Scientist: The target is the fatty acid-binding protein DegV from Chloroflexota.

Target sequence: MIRIITDSTCNLPPETLEKYNIRIAPISIQFLDETYEEDIDIDRDTFYRKIDEMGIIPTTSQPTPAWFAKFYEEADPEKDEVLVITITQKHSGTYDSAILAKSMVPDVEVTVFDSASISLGTGWMILEAARAVEEGKDMETILKRLEHIRDNSTLFLTPAVLKYLQMSGRVGKLQGAIASLLNVKPIIGLTDGALAAIENVRTRGKAIERLLTLTKEAFGDKPVKVAVIHARAEEDGRKLLELVKKRFNVQEVLFGDLVASLAVHGGPGVIAVFAYPV

Starting minibinder sequence: MEALYNRLLIRLLAGANRRERRGFLDAFLVFQRQVRREAARSGAAGDEAAFERFAAAEFDALQEEMLSIAEGDPEIQALIRRAFPETREALRRQ

Predicted structure:
Amino acid sequence: MIRIITDSTCNLPPETLEKYNIRIAPISIQFLDETYEEDIDIDRDTFYRKIDEMGIIPTTSQPTPAWFAKFYEEADPEKDEVLVITITQKHSGTYDSAILAKSMVPDVEVTVFDSASISLGTGWMILEAARAVEEGKDMETILKRLEHIRDNSTLFLTPAVLKYLQMSGRVGKLQGAIASLLNVKPIIGLTDGALAAIENVRTRGKAIERLLTLTKEAFGDKPVKVAVIHARAEEDGRKLLELVKKRFNVQEVLFGDLVASLAVHGGPGVIAVFAYPV
Amino acid sequence: MEALYNRLLIRLLAGANRRERRGFLDAFLVFQRQVRREAARSGAAGDEAAFERFAAAEFDALQEEMLSIAEGDPEIQALIRRAFPETREALRRQ
């Protein structure tokens, strides 16, 4: 049996996680003197309320190796193997924690796959892996599919509030661009697992159109699977979702509210489009 | 600090049976959460001495809990009694 483990940044809904018995190693979120494990001790409503009440932006830490080791220990070393799919190594130590945990449970066969993505970009890979496991596919077949998705996926996003990205340190080239530009909406893309600013526009409406145009340039009329993510901006998210359905050959779509551990970096109002060819 | 704690855990898990390993992992997760929580609290207050006292006390409590989990296994209990002081000493030198 191939058992699937991921981190709490994957943004899949609880129903999907339960359906496929996907285990979640939680990201830790720190508000000054308080530490919470994502979706265990803090939910999204509480997360945003604490930011508003405290007037601070929290920090995050990767799951510890012991979290992954706990899940590896659940596997039968003679009958099971484990597939871990993590958020991009470029922005988190989660991959390294999962690798170190192999030394804690050396009798279990564990494969750790760097999604080189975030949020529902990672979530899509997990869902595809889970469906393939349910169909009885072997590890080699699953990994080839995941590599194809990883190599052909796009992510384009635009934040509403720049201070979260400026303070996080998780986006390499963006900090320099923001420091020199006022009253602009950056468009951020994903290249080799790293988020970077690729252009700037002046308005939210133009930013939304650029997300769509950049995605269209990548895929044209090819059949695609898409995810639309928003952080507490459901109206804008739904508008973007409807435009995606209208303008693309969409085979399947996911829609969600950004998980707290990523909202620390993107901020409220961020919207994003993830896509990959079928 | 966390690297030394992880190294200790690797040593203990290698010597333990499956029931003990599950118990050790559960205890260690509680320990790590408490230490991370206090690190955040003490960092915000600028009180590193309070953090060090808290972490040392939690580490002592972890040793006692792991000895209890390993009741009836004198080899792993001996390892626990050896490995915890070695880790304490390494932490002081850090």

All structures and binding changes here are computed predictions, not laboratory measurements.

If we make Arg21Phe and Asp26Ala in the binder, do we lose affinity?

Colleague: Yes, predicted affinity falls sharply. Both residues lie in the binder's second helix. Arg21 forms salt bridges with the target's Glu73 and Asp107 and hydrogen-bonds to its Met104 backbone, while Asp26 pairs with target Lys70. Phe21 merely rests against Glu73 and Val105, and Ala26 has no lasting contact. Losing these charge pairs probably explains the drop.

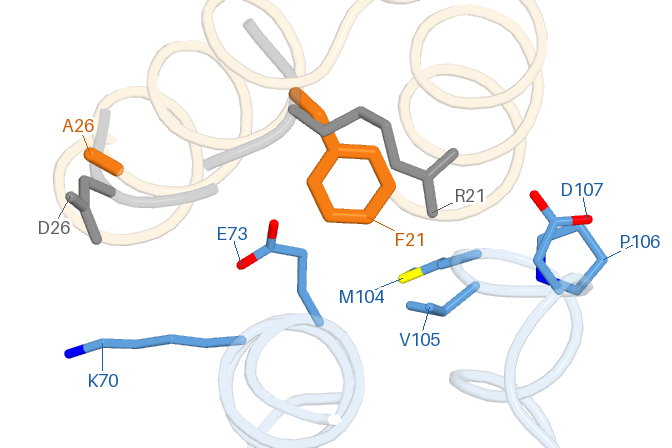
Arg21Phe and Asp26Ala near target Lys70, Glu73, Met104 and Asp107, with old side chains gray, new ones orange and target residues blue. In every panel, a dashed line is a polar contact in that particular model; the discussion ignores those that don't recur across predictions.

Scientist: Would Met1Gln with Arg37Lys be considered affinity-maturing?

Colleague: No, predicted affinity erodes badly, and the variant cannot be placed reliably on the target. Binder Met1 has no stable contact to lose, and Arg37, in helix 2, lies against target Thr35. Those contacts don't explain so large a loss.

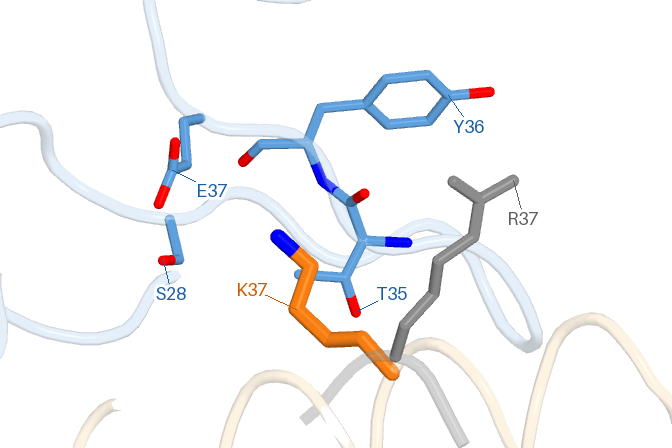
Arg37Lys, overlaid on the reference pose, near target Ser28, Thr35, Tyr36 and Glu37.

Scientist: Describe the change in predicted affinity from Arg22Lys and Asp26Phe.

Colleague: It falls. In helix 2, Arg22 only grazes the target's Glu73 and Glu74, and Lys22 settles against Glu73. Phe26 gives up the salt bridge to target Lys70 and finds no replacement, which seems the likelier cause.

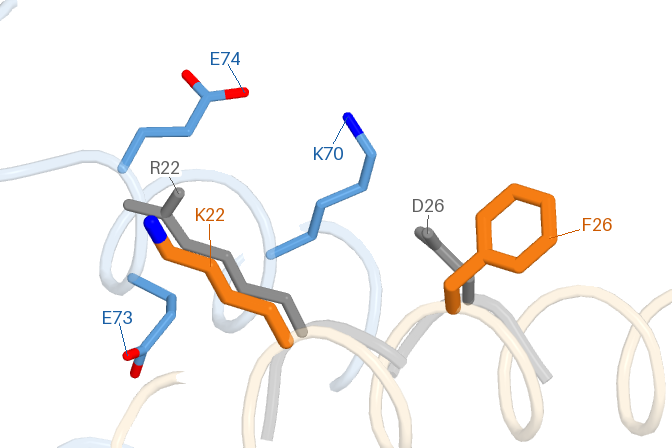
Arg22Lys and Asp26Phe near target Lys70, Glu73 and Glu74.

Scientist: If we make Ala14Gln and Arg33Lys, do we lose affinity?

Colleague: No, we are predicted to gain it, and this variant becomes the reference. Position 14, in helix 1, makes no consistent target contact with either residue. In helix 2, Lys33 keeps arginine's salt bridges to the target's Glu37 and Asp41 and also nestles against Glu37. Lysine may fit this acidic patch better, though either edit could contribute.

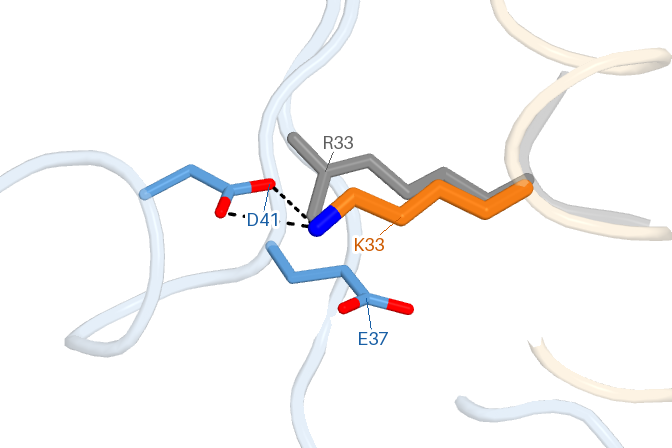
Arg33Lys beside target Glu37 and Asp41.

Scientist: Would Leu9Phe with Gln32Asn mature affinity?

Colleague: No, the prediction is a large loss, with no dependable binding pose. In the reference, Leu9 of helix 1 touches target Met104, and Gln32 of helix 2 hydrogen-bonds to target Thr64. The ring may crowd the first site, or the shorter amide may fall short of the second.

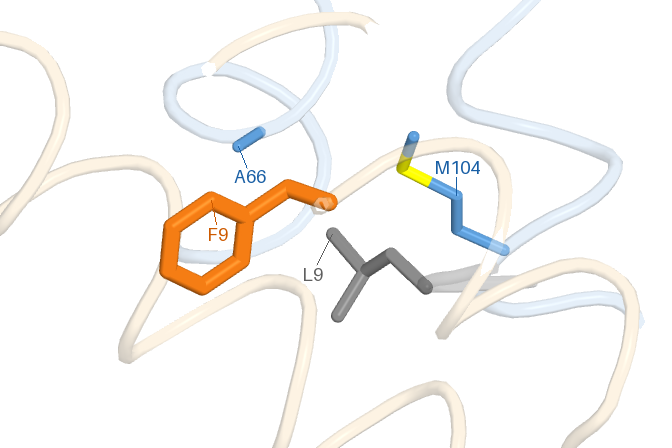
Leu9Phe, overlaid on the reference pose, near target Ala66 and Met104.

Scientist: How does predicted affinity change with Leu25Ala and Asp26Asn?

Colleague: It drops steeply, and the binder's position becomes uncertain. Leu25 sits against Ala69 and Glu73 on a target helix. Alanine would cover less of that surface, and neutral asparagine cannot reproduce Asp26's salt bridge with target Lys70.

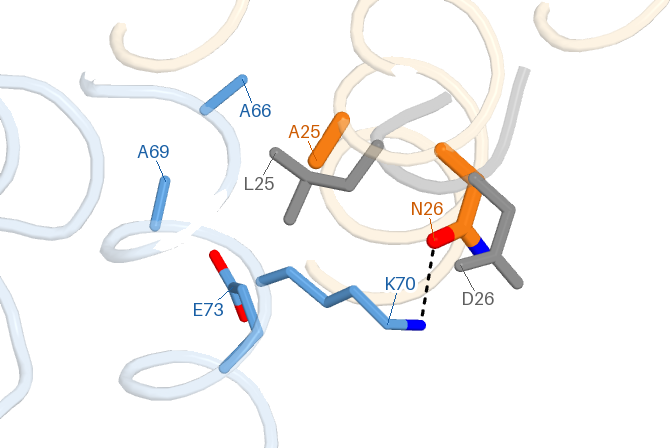
Leu25Ala and Asp26Asn near target Ala66, Ala69, Lys70 and Glu73.

Scientist: Do we lose affinity with Arg22Lys and Leu29Tyr?

Colleague: Yes, heavily in the prediction, and no trustworthy pose emerges. In the current reference, Arg22 hydrogen-bonds to the backbone of target Glu73, while Leu29 of helix 2 fits among the target's Ala66, Trp67 and Lys70. Tyrosine may be too bulky there, but its effect can't be separated from the lysine's.

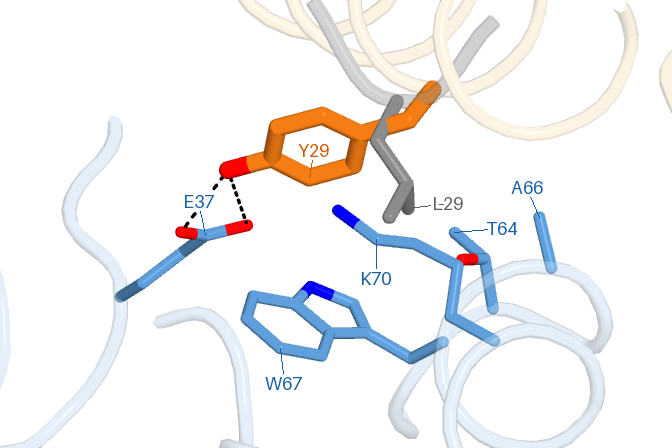
Leu29Tyr near target Thr64, Ala66, Trp67 and Lys70.

Scientist: Would Gln32Asn with Lys33Met count as affinity-maturing?

Colleague: No, computed affinity erodes greatly. Asn32 only brushes target Thr64, losing glutamine's hydrogen bond. Met33 still touches target Glu37 but, being uncharged, forms no salt bridge with it or Asp41. This suggests that similar shape cannot substitute for reach and charge here.

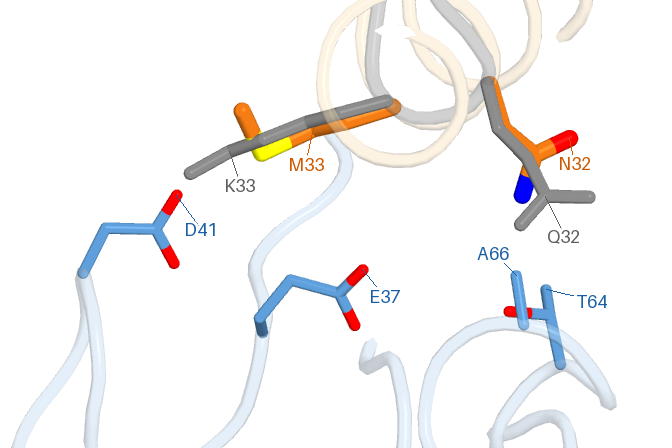
Gln32Asn and Lys33Met near target Glu37, Asp41, Thr64 and Ala66.

Scientist: Describe the predicted effect of Arg21Leu and Leu25Asp.

Colleague: Affinity is expected to plunge, and the model finds no convincing arrangement. Leucine cannot make Arg21's salt bridge with target Glu73. Aspartate would put a negative charge where Leu25 meets Ala69 and that same glutamate, probably adding repulsion.

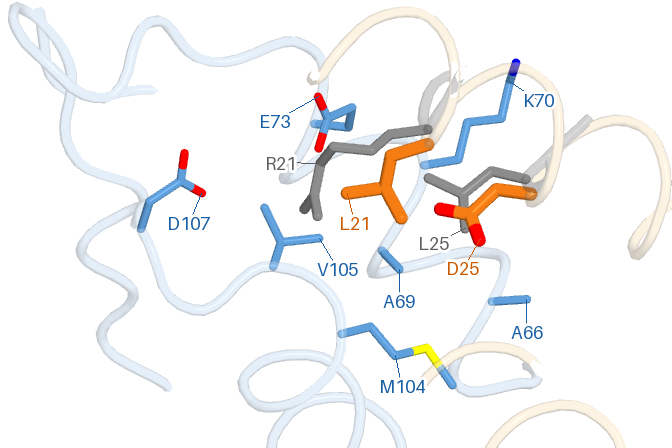
Arg21Leu and Leu25Asp, overlaid on the reference pose, near target Ala69, Lys70, Glu73 and Asp107.

Scientist: If we make Leu13Val and Ala44Gly, does affinity suffer?

Colleague: Yes, predicted affinity falls. Val13, in helix 1, still reaches target Met104, as leucine does. Gly44 loses alanine's contact with target Asp33 and may loosen helix 2. That helix also loses several contacts with target Glu73, while helix 1 gains some elsewhere, so the binder may shift slightly.

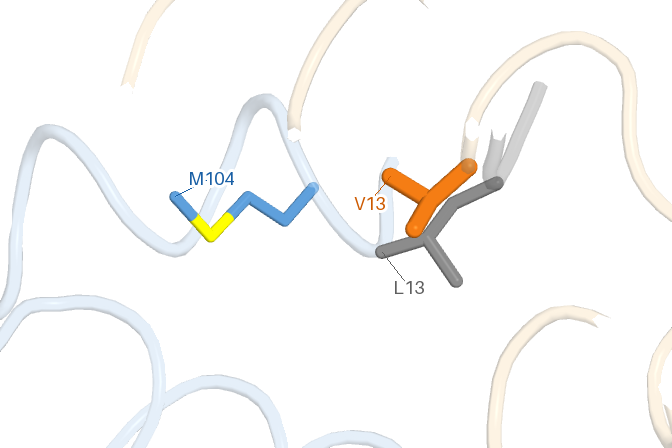
Leu13Val beside target Met104.

Scientist: Would Leu9Glu with Arg18Lys be a maturing change?

Colleague: No, modelled affinity declines. Glu9 keeps leucine's contact with target Met104, but brings a charge to a nonpolar neighbor. Lys18, in helix 2, trades arginine's hydrogen bond to the target's Ala75 backbone for a backbone bond and salt bridge with Glu73. Meanwhile, binder Arg22 loses its bond to Glu73, and Phe28 leaves target Ala66. A new salt bridge doesn't guarantee a net gain.

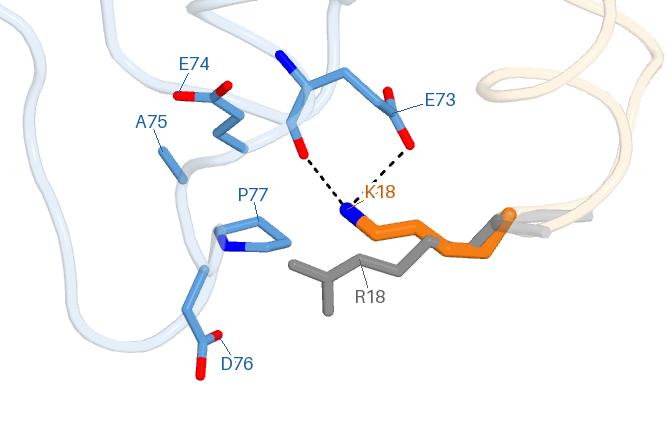
Arg18Lys near target Glu73, Glu74, Ala75 and Asp76.

Scientist: What happens to predicted affinity with Arg37Gln and Ser68Arg?

Colleague: It rises, and this variant becomes the reference. Gln37 lies against target Thr35 just as arginine does, and position 68, in helix 3, has no persistent target contact before or after. The contacts don't explain the gain, and neither edit can be credited alone.

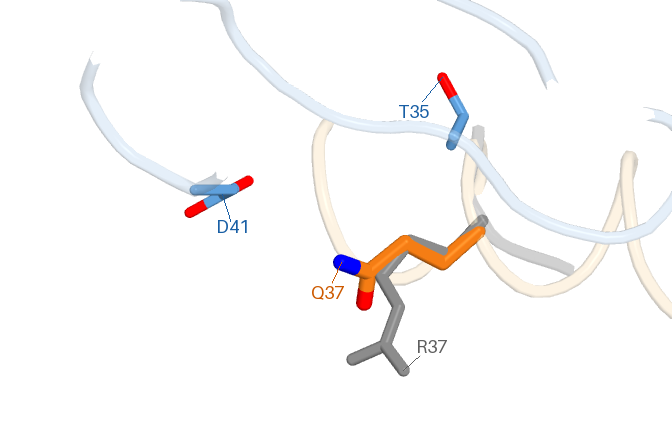
Arg37Gln near target Thr35 and Asp41.

Scientist: Do we lose affinity by making Ile10Ala and Arg41Asn?

Colleague: Yes, a loss is predicted. Ile10, in helix 1, spans the target's Ser103 and Met104, whereas alanine reaches only Met104. Position 41, in helix 2, skims the target's loop around Asp33 with either residue. The reduced coverage at position 10 may be responsible, despite a new hydrogen bond from Gln37 to the target's Thr35 backbone.

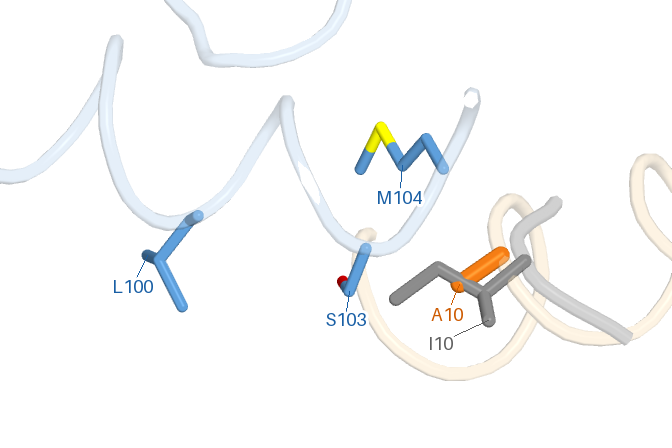
Ile10Ala near target Leu100, Ser103 and Met104.

Scientist: Would Arg22Glu with Ala40Ile mature affinity?

Colleague: No, predicted affinity erodes. Ile40, in helix 2, extends alanine's contacts with the target's Asp33 and Glu34 to Gln30 and Thr35. However, Glu22 loses arginine's backbone hydrogen bond and sets a negative charge beside target Glu73. Repulsion may outweigh the added contact, though isoleucine isn't shown to help.

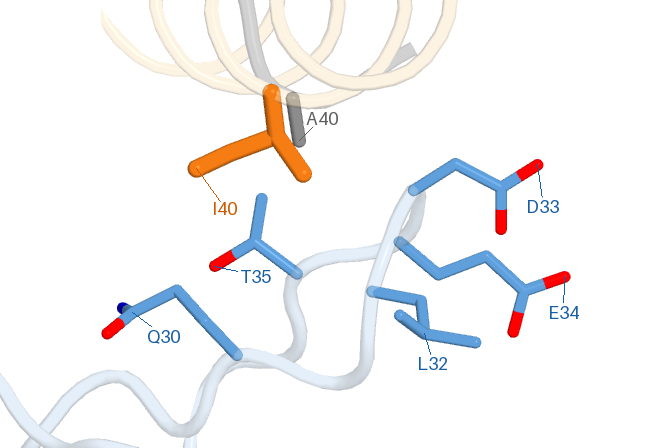
Ala40Ile near target Gln30, Asp33, Glu34 and Thr35.

Scientist: Which design is best overall?

Colleague: The one carrying Ala14Gln, Arg33Lys, Arg37Gln and Ser68Arg. It is predicted to bind far better than the starting design, with a confidently modelled interface.

Final sequence: MEALYNRLLIRLLQGANRRERRGFLDAFLVFQKQVRQEAARSGAAGDEAAFERFAAAEFDALQEEMLRIAEGDPEIQALIRRAFPETREALRRQ

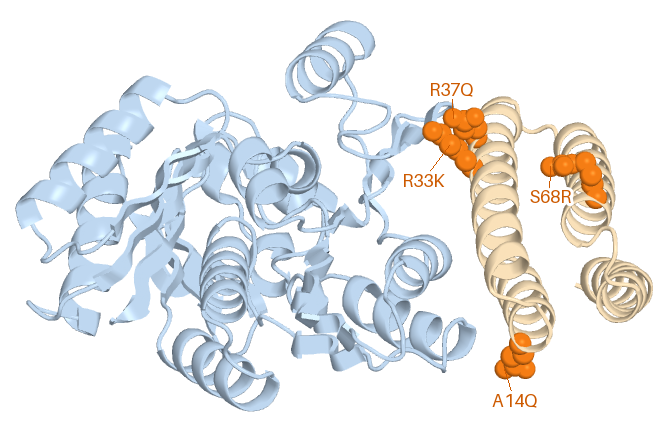
The final complex, with the target pale blue, the binder pale orange and side chains that differ from the start as orange spheres.

Scientist: What does this target want from a binder?

Colleague: Every variant pairs two edits, so single-position preferences are inferences. The predictions favor a second helix that matches the target's charges: arginines at 21 and 22 by Glu73, aspartate at 26 for Lys70, and lysine at 33 for Glu37 and Asp41. They favor leucines at 25 and 29 against the target's helix from Ala66 to Glu73, and a glutamine at 32 long enough to hydrogen-bond to Thr64. Glutamine is accommodated at 37, beside Thr35. On helix 1, Leu9, Ile10 and Leu13 provide aliphatic cover for target Met104.

They disfavor removing those charge pairs, placing acidic residues beside target Glu73, shrinking the nonpolar contacts, or putting aromatic rings at binder positions 9 and 29.